Scientist: The target is the Fe2OG dioxygenase domain of hyoscyamine 6-dioxygenase from Hyoscyamus niger: QIQMMLTNYYPPCPDPSSTLGSGGHYDGNLITLLQQDLPGLQQLIVKDATWIAVQPIPTAFVVNLGLTLKVITNEKFEGSIHRVVTDPTRDRVSIATLIGP

The starting minibinder is: QNFDLSLLKIPLSSGSILPILLLTPRDIRDIFASDKDREEFKRQVIEAYRENGVSTKNLTISLSSEPPKNNPHVIAYIIIIRQN

Co-folded model of the target and the binder:
């Protein structure tokens, strides 16, 4: 059994429009449980080419569905492209927990 | 220092329990602050397993850090918990 915790520290960025904390991507695994302390996670609505914020809820995880889940479910379950934007004055910490066999 | 650790225990269809360690995100920098803090974190993880009645046999905890490929200003802290 493997639990991989990928935690990212995003320092403040005075010009957030020029620097992403993380570029847009899919997760490759089955499922990722995400904890975040401040806003910054965005999800792409592909139909509209629009990024929407995924606001943190203190008592909840964000559940990101990965590409492996899409494959094993014959594309019945599909995650979204997501990215992280920076904040000009606040740092941000996130924990992504990936569970493996 | 006492880190805010908890275990989520997920029952599996096999009848076994899948433990998932949960952290407070703000503790991350304190966990990786020094070799002493890293070792203390590992000790507290083992204690959290024991307090929850979860086996620590063959439990390994490794910690590393590196900048992510896409943004060199972001520091990634990596914790791997493996058992068997």
């Amino acid at each position: 059994q493997i639990q991989m915790m990928l935690t990212n520290y995003y320092p403040p960025c005075p010009d957030p429009s020029s620097t992403l904390g993380s570029g847009g991507h899919y997760d490759g695994n089955l499922i990722t449980l995400l904890q975040q302390d401040l806003p910054g996670l965005q999800q792409l609505i592909v139909k509209d080419a629009t990024w929407i914020a995924v606001q943190p809820i203190p008592t909840a995880f964000v559940v990101n569905l990965g590409l492996t889940l899409k494959v094993i479910t014959n594309e019945k379950f599909e995650g979204s492209i997501h990215r992280v934007v920076t904040d000009p004055t606040r740092d941000r910490v996130s924990i992504a927990t990936l569970i493996g066999p | 220092q006492n880190f805010d650790l908890s275990l989520l225990k997920i029952p599996l269809s096999s009848g076994s329990i899948l433990p998932i360690l949960l952290l407070t995100p703000r503790d991350i920098r304190d966990i990786f602050a020094s070799d002493k803090d890293r070792e203390e974190f590992k000790r507290q993880v083992i204690e959290a397993y024991r307090e929850n009645g979860v086996s620590t046999k063959n439990l390994t905890i490794s910690l590393s850090s590196e900048p992510p490929k896409n943004n060199p200003h972001v520091i990634a802290y990596i914790i791997i918990i493996r058992q068997n």

All structures and binding outcomes here are computed, not measured.

Is binding impaired by L21F/N71S/I80N? Binder L21 has a backbone hydrogen bond to target Q3, loop residue N71 bonds to the backbone of target L20 and G21, and I80 rests on target M4.

Colleague: No, predicted binding is preserved, and the start remains the working design. F21 meets target M5, S71 keeps only the G21 bond, and N80 makes little contact. Gains and losses may cancel.

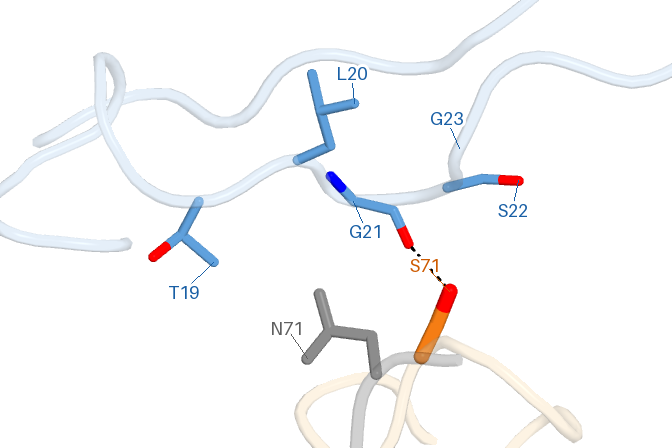
N71S near target T19 to G23, with the old side chain gray, the new orange and target residues blue. In every panel, a dashed line is a polar contact in that particular model; some don't hold up in repeat predictions, and the text doesn't count them.

Scientist: Does Y77E/I78R give better affinity? In binder strand 4, Y77 pairs backbones with target T7, and I78 lies against target L6.

Colleague: No, predicted affinity is about equal, so neither is kept. Both contacts survive, probably because backbone pairing tolerates different side chains and arginine's hydrocarbon stem can stand in for isoleucine.

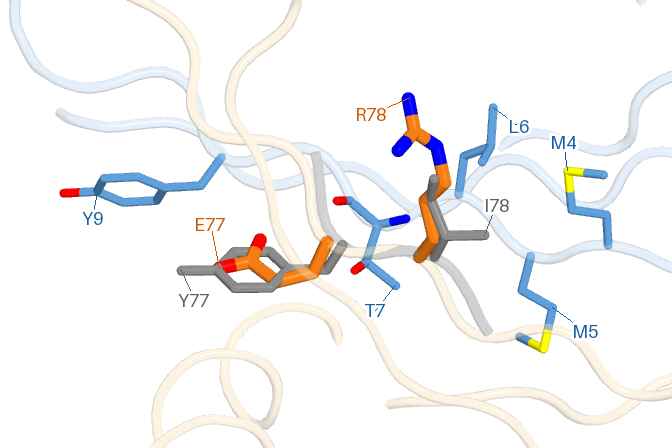
Y77E/I78R beside target M4 to T7 and Y9.

Scientist: What's your verdict on T24A? This loop threonine only grazes target I95.

Colleague: Favourable; predicted binding goes up, and this becomes the working design. Alanine also just grazes I95, so the contacts don't explain the gain.

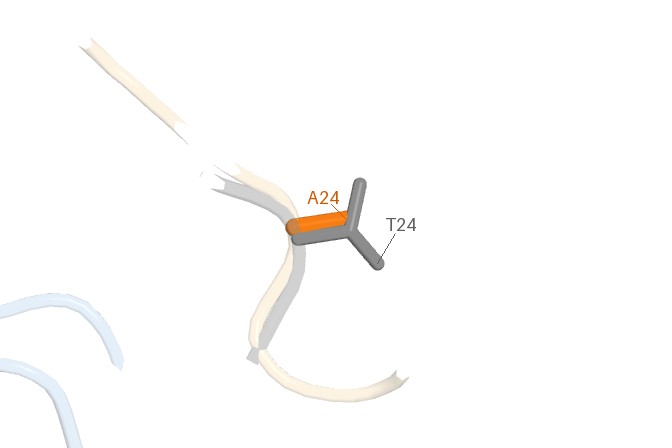
T24A in the binder.

Scientist: Is I75K an upgrade? In strand 4, I75 pairs backbones with target Y9 and leans against it.

Colleague: Yes, a predicted upgrade, and it's kept. K75 retains both contacts, while target G21 trades a bond from binder N71 for contact with binder V74. Lysine may cover the ring with its stem while leaving its charge in water.

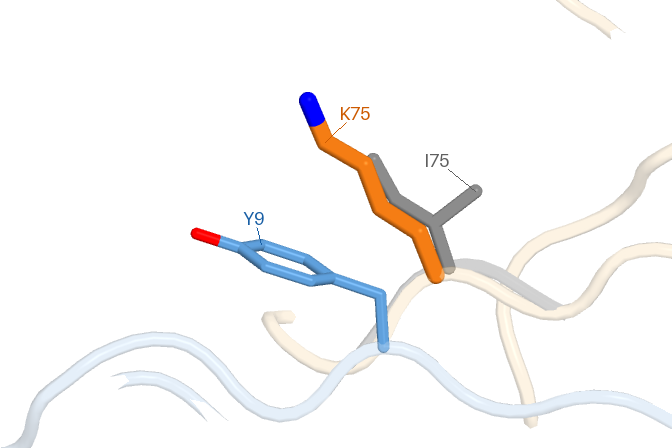
I75K beside target Y9.

Scientist: Rate K75P, which replaces that lysine on target Y9.

Colleague: Very harmful, most likely, so K75 stays. No reliable bound arrangement emerges. Proline lacks the backbone NH used in strand pairing, which plausibly breaks the link to Y9.

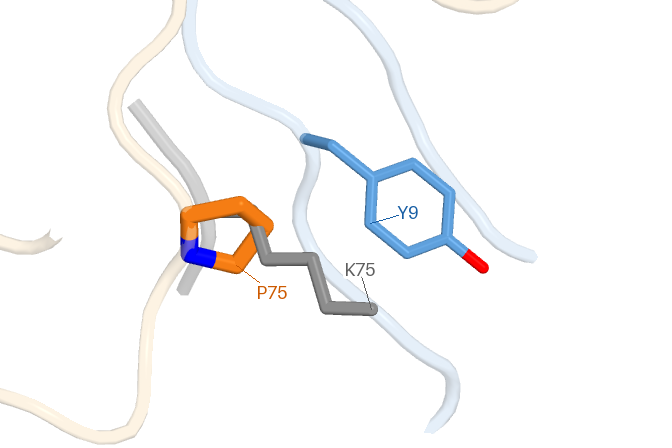
K75P laid onto the earlier pose, beside target Y9.

Scientist: Is binding impaired by I20S/L23Q? In strand 2, I20 touches target I99, while L23 sits against target M5 and I95 and has a backbone bond to Q35.

Colleague: Yes, severely in the prediction, so both are dropped. The binder can't be placed with confidence. Polar side chains probably suit this greasy patch poorly, though neither mutation is tested alone.

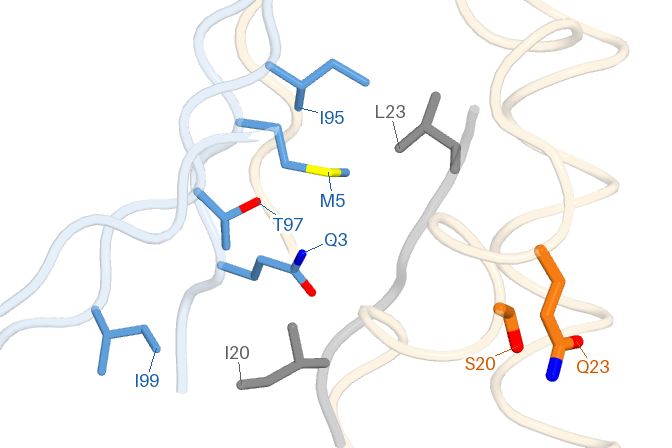
I20S/L23Q laid onto the earlier pose, near target Q3, M5, I95, T97 and I99.

Scientist: Does N71K/K75I/I79T improve affinity? Binder N71 bonds to target L20's backbone, while K75 and I79 pair with and lie against target Y9 and M5, respectively.

Colleague: No, predicted affinity is poorer, and the working design stands. The binder shifts: K71 meets target L6, I75 pairs with target T7, and T79 hardly engages. Binder V74 also leaves target N8, Y10 and G21, so lost packing may be the cost.

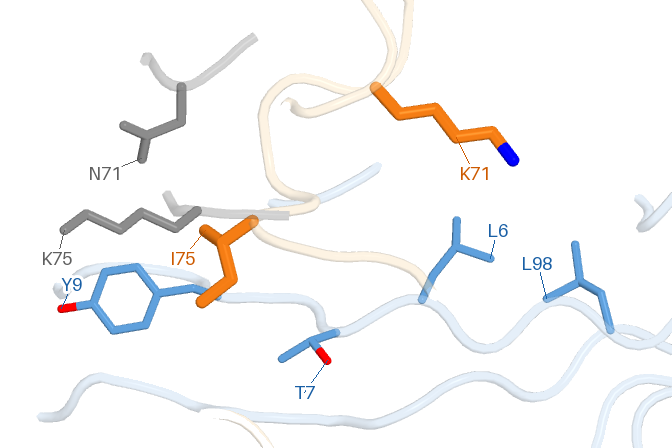
N71K/K75I near target L6, T7, Y9 and L98, with the old binder laid onto the new pose.

Scientist: And your verdict on just N71K/K75I, starting from the same contacts with target L20 and Y9?

Colleague: Neutral; predicted binding is flat, and the pair isn't kept. K71 brushes target S22, and I75 stays paired with Y9. That implicates I79T in the previous loss, in this background.

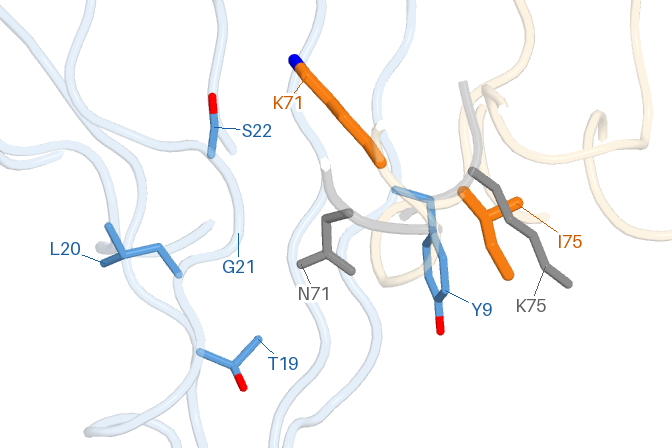
N71K/K75I near target Y9 and T19 to S22.

Scientist: Is A24T/Y77Q an upgrade? Binder A24 skims target I95, and Y77 pairs with target T7.

Colleague: Yes, a predicted upgrade, and both carry forward. T24 still skims I95, while Q77 exchanges the pairing for a hydrogen bond to target N8. Strand 4 realigns, with binder I80 now opposite target M5. Since alanine was earlier preferred at 24, Y77Q seems the likelier cause, but it isn't isolated.

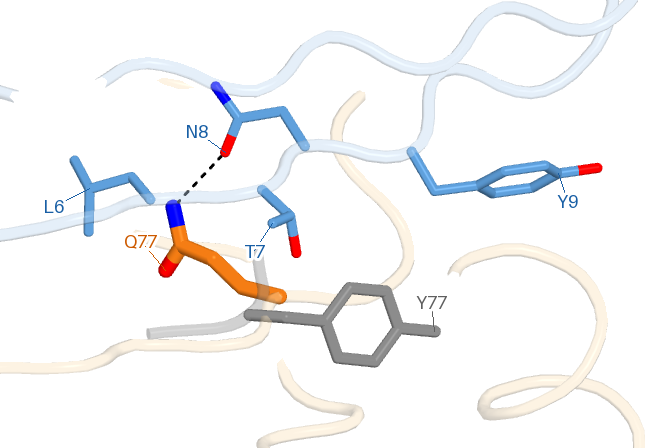
Y77Q beside target L6 to Y9.

Scientist: Rate P25I/I80M. In helix 1, P25 touches target D37 and V93, while I80 pairs with and rests on target M5.

Colleague: Neutral, most likely, so neither is retained. I25 additionally reaches target Q36 and I95, and M80 keeps isoleucine's contacts. Both sites seem to tolerate another nonpolar residue, but extra contact needn't improve predicted binding.

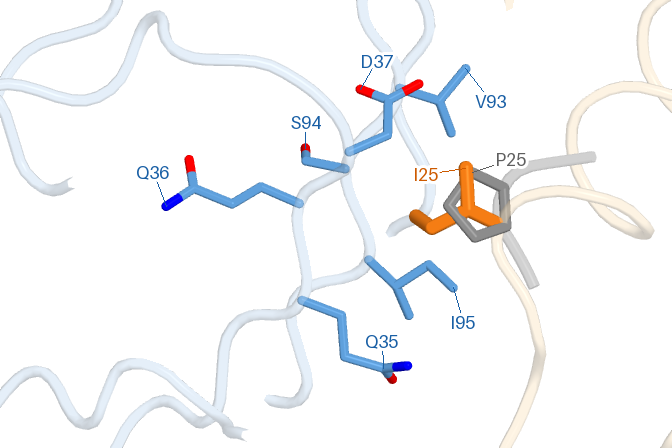
P25I between target Q35 to D37 and V93 to I95.

Scientist: Is binding impaired by Q77V/I79L? Binder Q77 bonds to target N8, and I79 nestles against target M4 and L6.

Colleague: Yes, predicted binding is impaired, and both are dropped. V77 pairs with target T7 and L79 with target M5, as those positions did at the start, while binder A76 loses its pairing with target Y9. That older strand alignment may be less favourable.

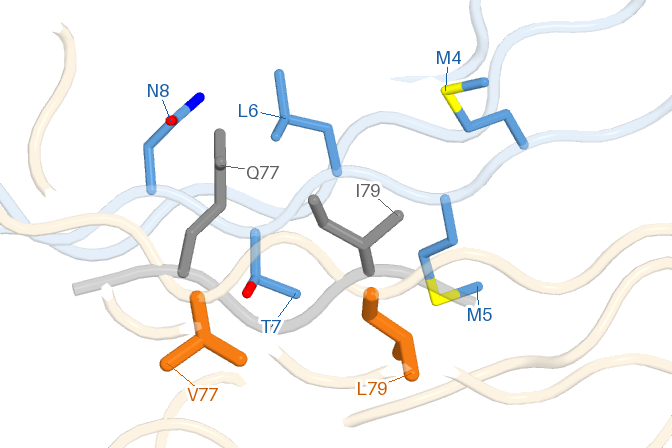
Q77V/I79L along target M4 to N8.

Scientist: Does N71K/K75I/I79T give better affinity in the present working design? Here N71 bonds to target S22, K75 pairs with target Y9 and touches P11, and I79 contacts target M4 and L6.

Colleague: Yes, better predicted affinity, and all three are kept. The binder shifts so that its H73 pairs with target Y9, and its I75 and A76 with target T7. I75 still lies against Y9, T79 meets target I2, and K71 makes little contact. These same mutations hurt before A24T/Y77Q, so that pair may help the strand settle into its new alignment.

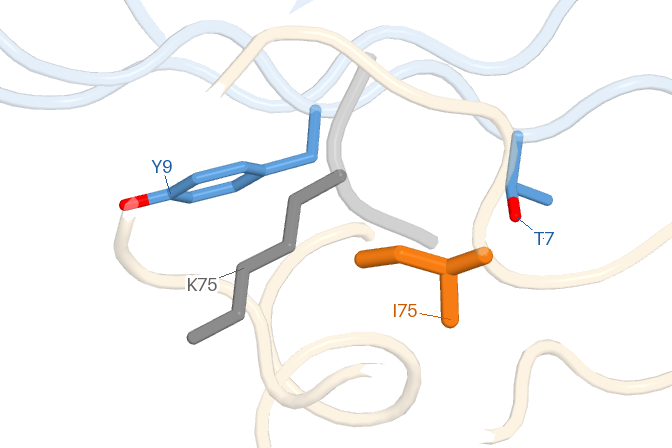
K75I near target T7 and Y9, with the old binder laid onto the new pose.

Scientist: What verdict would you give L18K/R82L? In strand 2, L18 brushes target Q1 and Q3, and in strand 4, R82 pairs with Q1.

Colleague: Unfavourable; predicted binding goes down, so neither stays. The binder moves, with K18 reaching target I99 and L82 pairing with target Q3. Binder H73 loses its hold on target Y9, which may explain the decline.

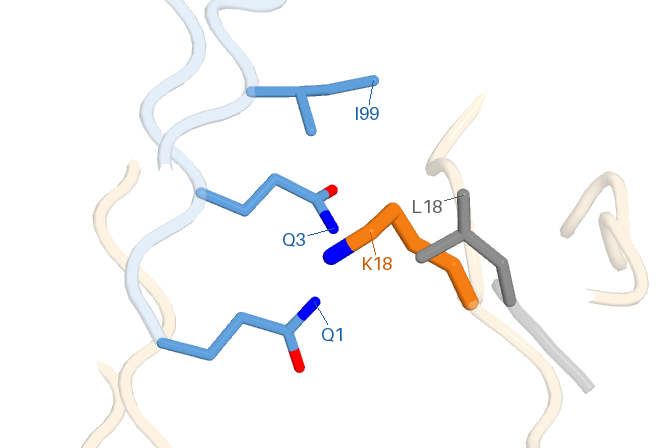
L18K near target Q1, Q3 and I99.

Scientist: Is D30E/F32M an upgrade? Neither of these helix 1 residues touches the target consistently.

Colleague: Yes, a predicted upgrade, and it becomes the working design. E30 still has no steady contact, but M32 settles against target Y9. Flexible methionine may reach the ring more easily than phenylalanine, though the mutations aren't separated.

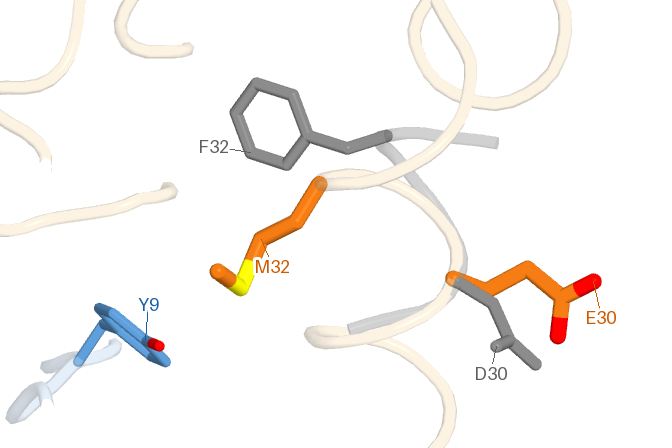
D30E/F32M with target Y9.

Scientist: Rate L18N/I75S. Binder L18 skims target Q1, Q3 and I99, while I75 pairs with target T7 and covers Y9.

Colleague: Very harmful, most likely, and both are discarded. The binder shifts: N18 makes backbone bonds to Q1 and Q3, S75 pairs with Y9 and touches target P11, and binder I20 leaves target L33. Serine may be too small to cover Y9, but L18N could share the blame.

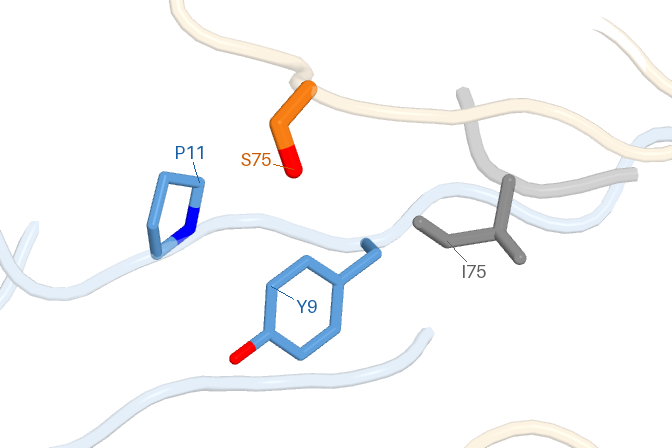
I75S near target Y9 and P11, with the old binder laid onto the new pose.

Scientist: Is binding impaired by A76S? In strand 4, A76 pairs backbones with target T7.

Colleague: Yes, predicted binding is impaired, so alanine stays. S76 loses the pairing, binder I75 slides to pair with target Y9, and binder P72 leaves target Y10 and G21. Even an added hydroxyl seems enough to upset this alignment.

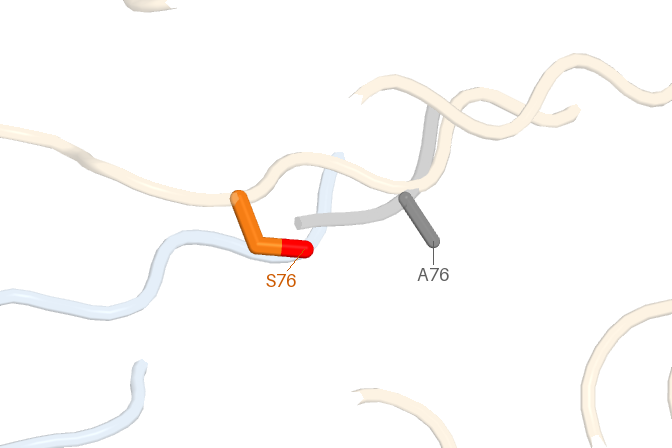
A76S, with the old binder laid onto the new pose.

Scientist: Which design ranks highest overall?

Colleague: The one carrying D30E/F32M/N71K/Y77Q/I79T. It has a confidently modelled interface and far better predicted binding than the start: QNFDLSLLKIPLSSGSILPILLLTPRDIREIMASDKDREEFKRQVIEAYRENGVSTKNLTISLSSEPPKNKPHVIAQITIIRQN

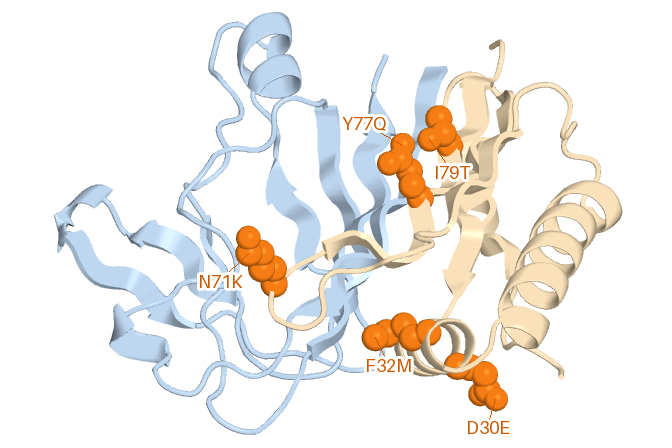
The final complex, with the target pale blue, the binder pale orange and side chains that differ from the start as orange spheres.

Scientist: What does this target want from a binder?

Colleague: The predictions favour a strand paired along the target's Q1 to Y9, through the backbones of binder H73, I75, A76, I78, I80 and R82. Within it, they favour alanine at 76 and enough hydrocarbon at 75 to cover target Y9, which binder M32 also touches. Polar Q77 and T79 fit in the combination seen here.

They also favour nonpolar side chains alongside: binder I20 against target L33 and I99, L21 and L23 against target M5, L22 against target F61, and P25 and I28 against target V93 and I95. Binder R29 supplies a positive charge for target D37 and D91.

They argue against proline at 75, serine at 76, making 20 and 23 polar together, and the pairs L18N/I75S, L18K/R82L and Q77V/I79L. Because the pairing strand can slide, a mutation there needs judging afresh whenever its neighbours change.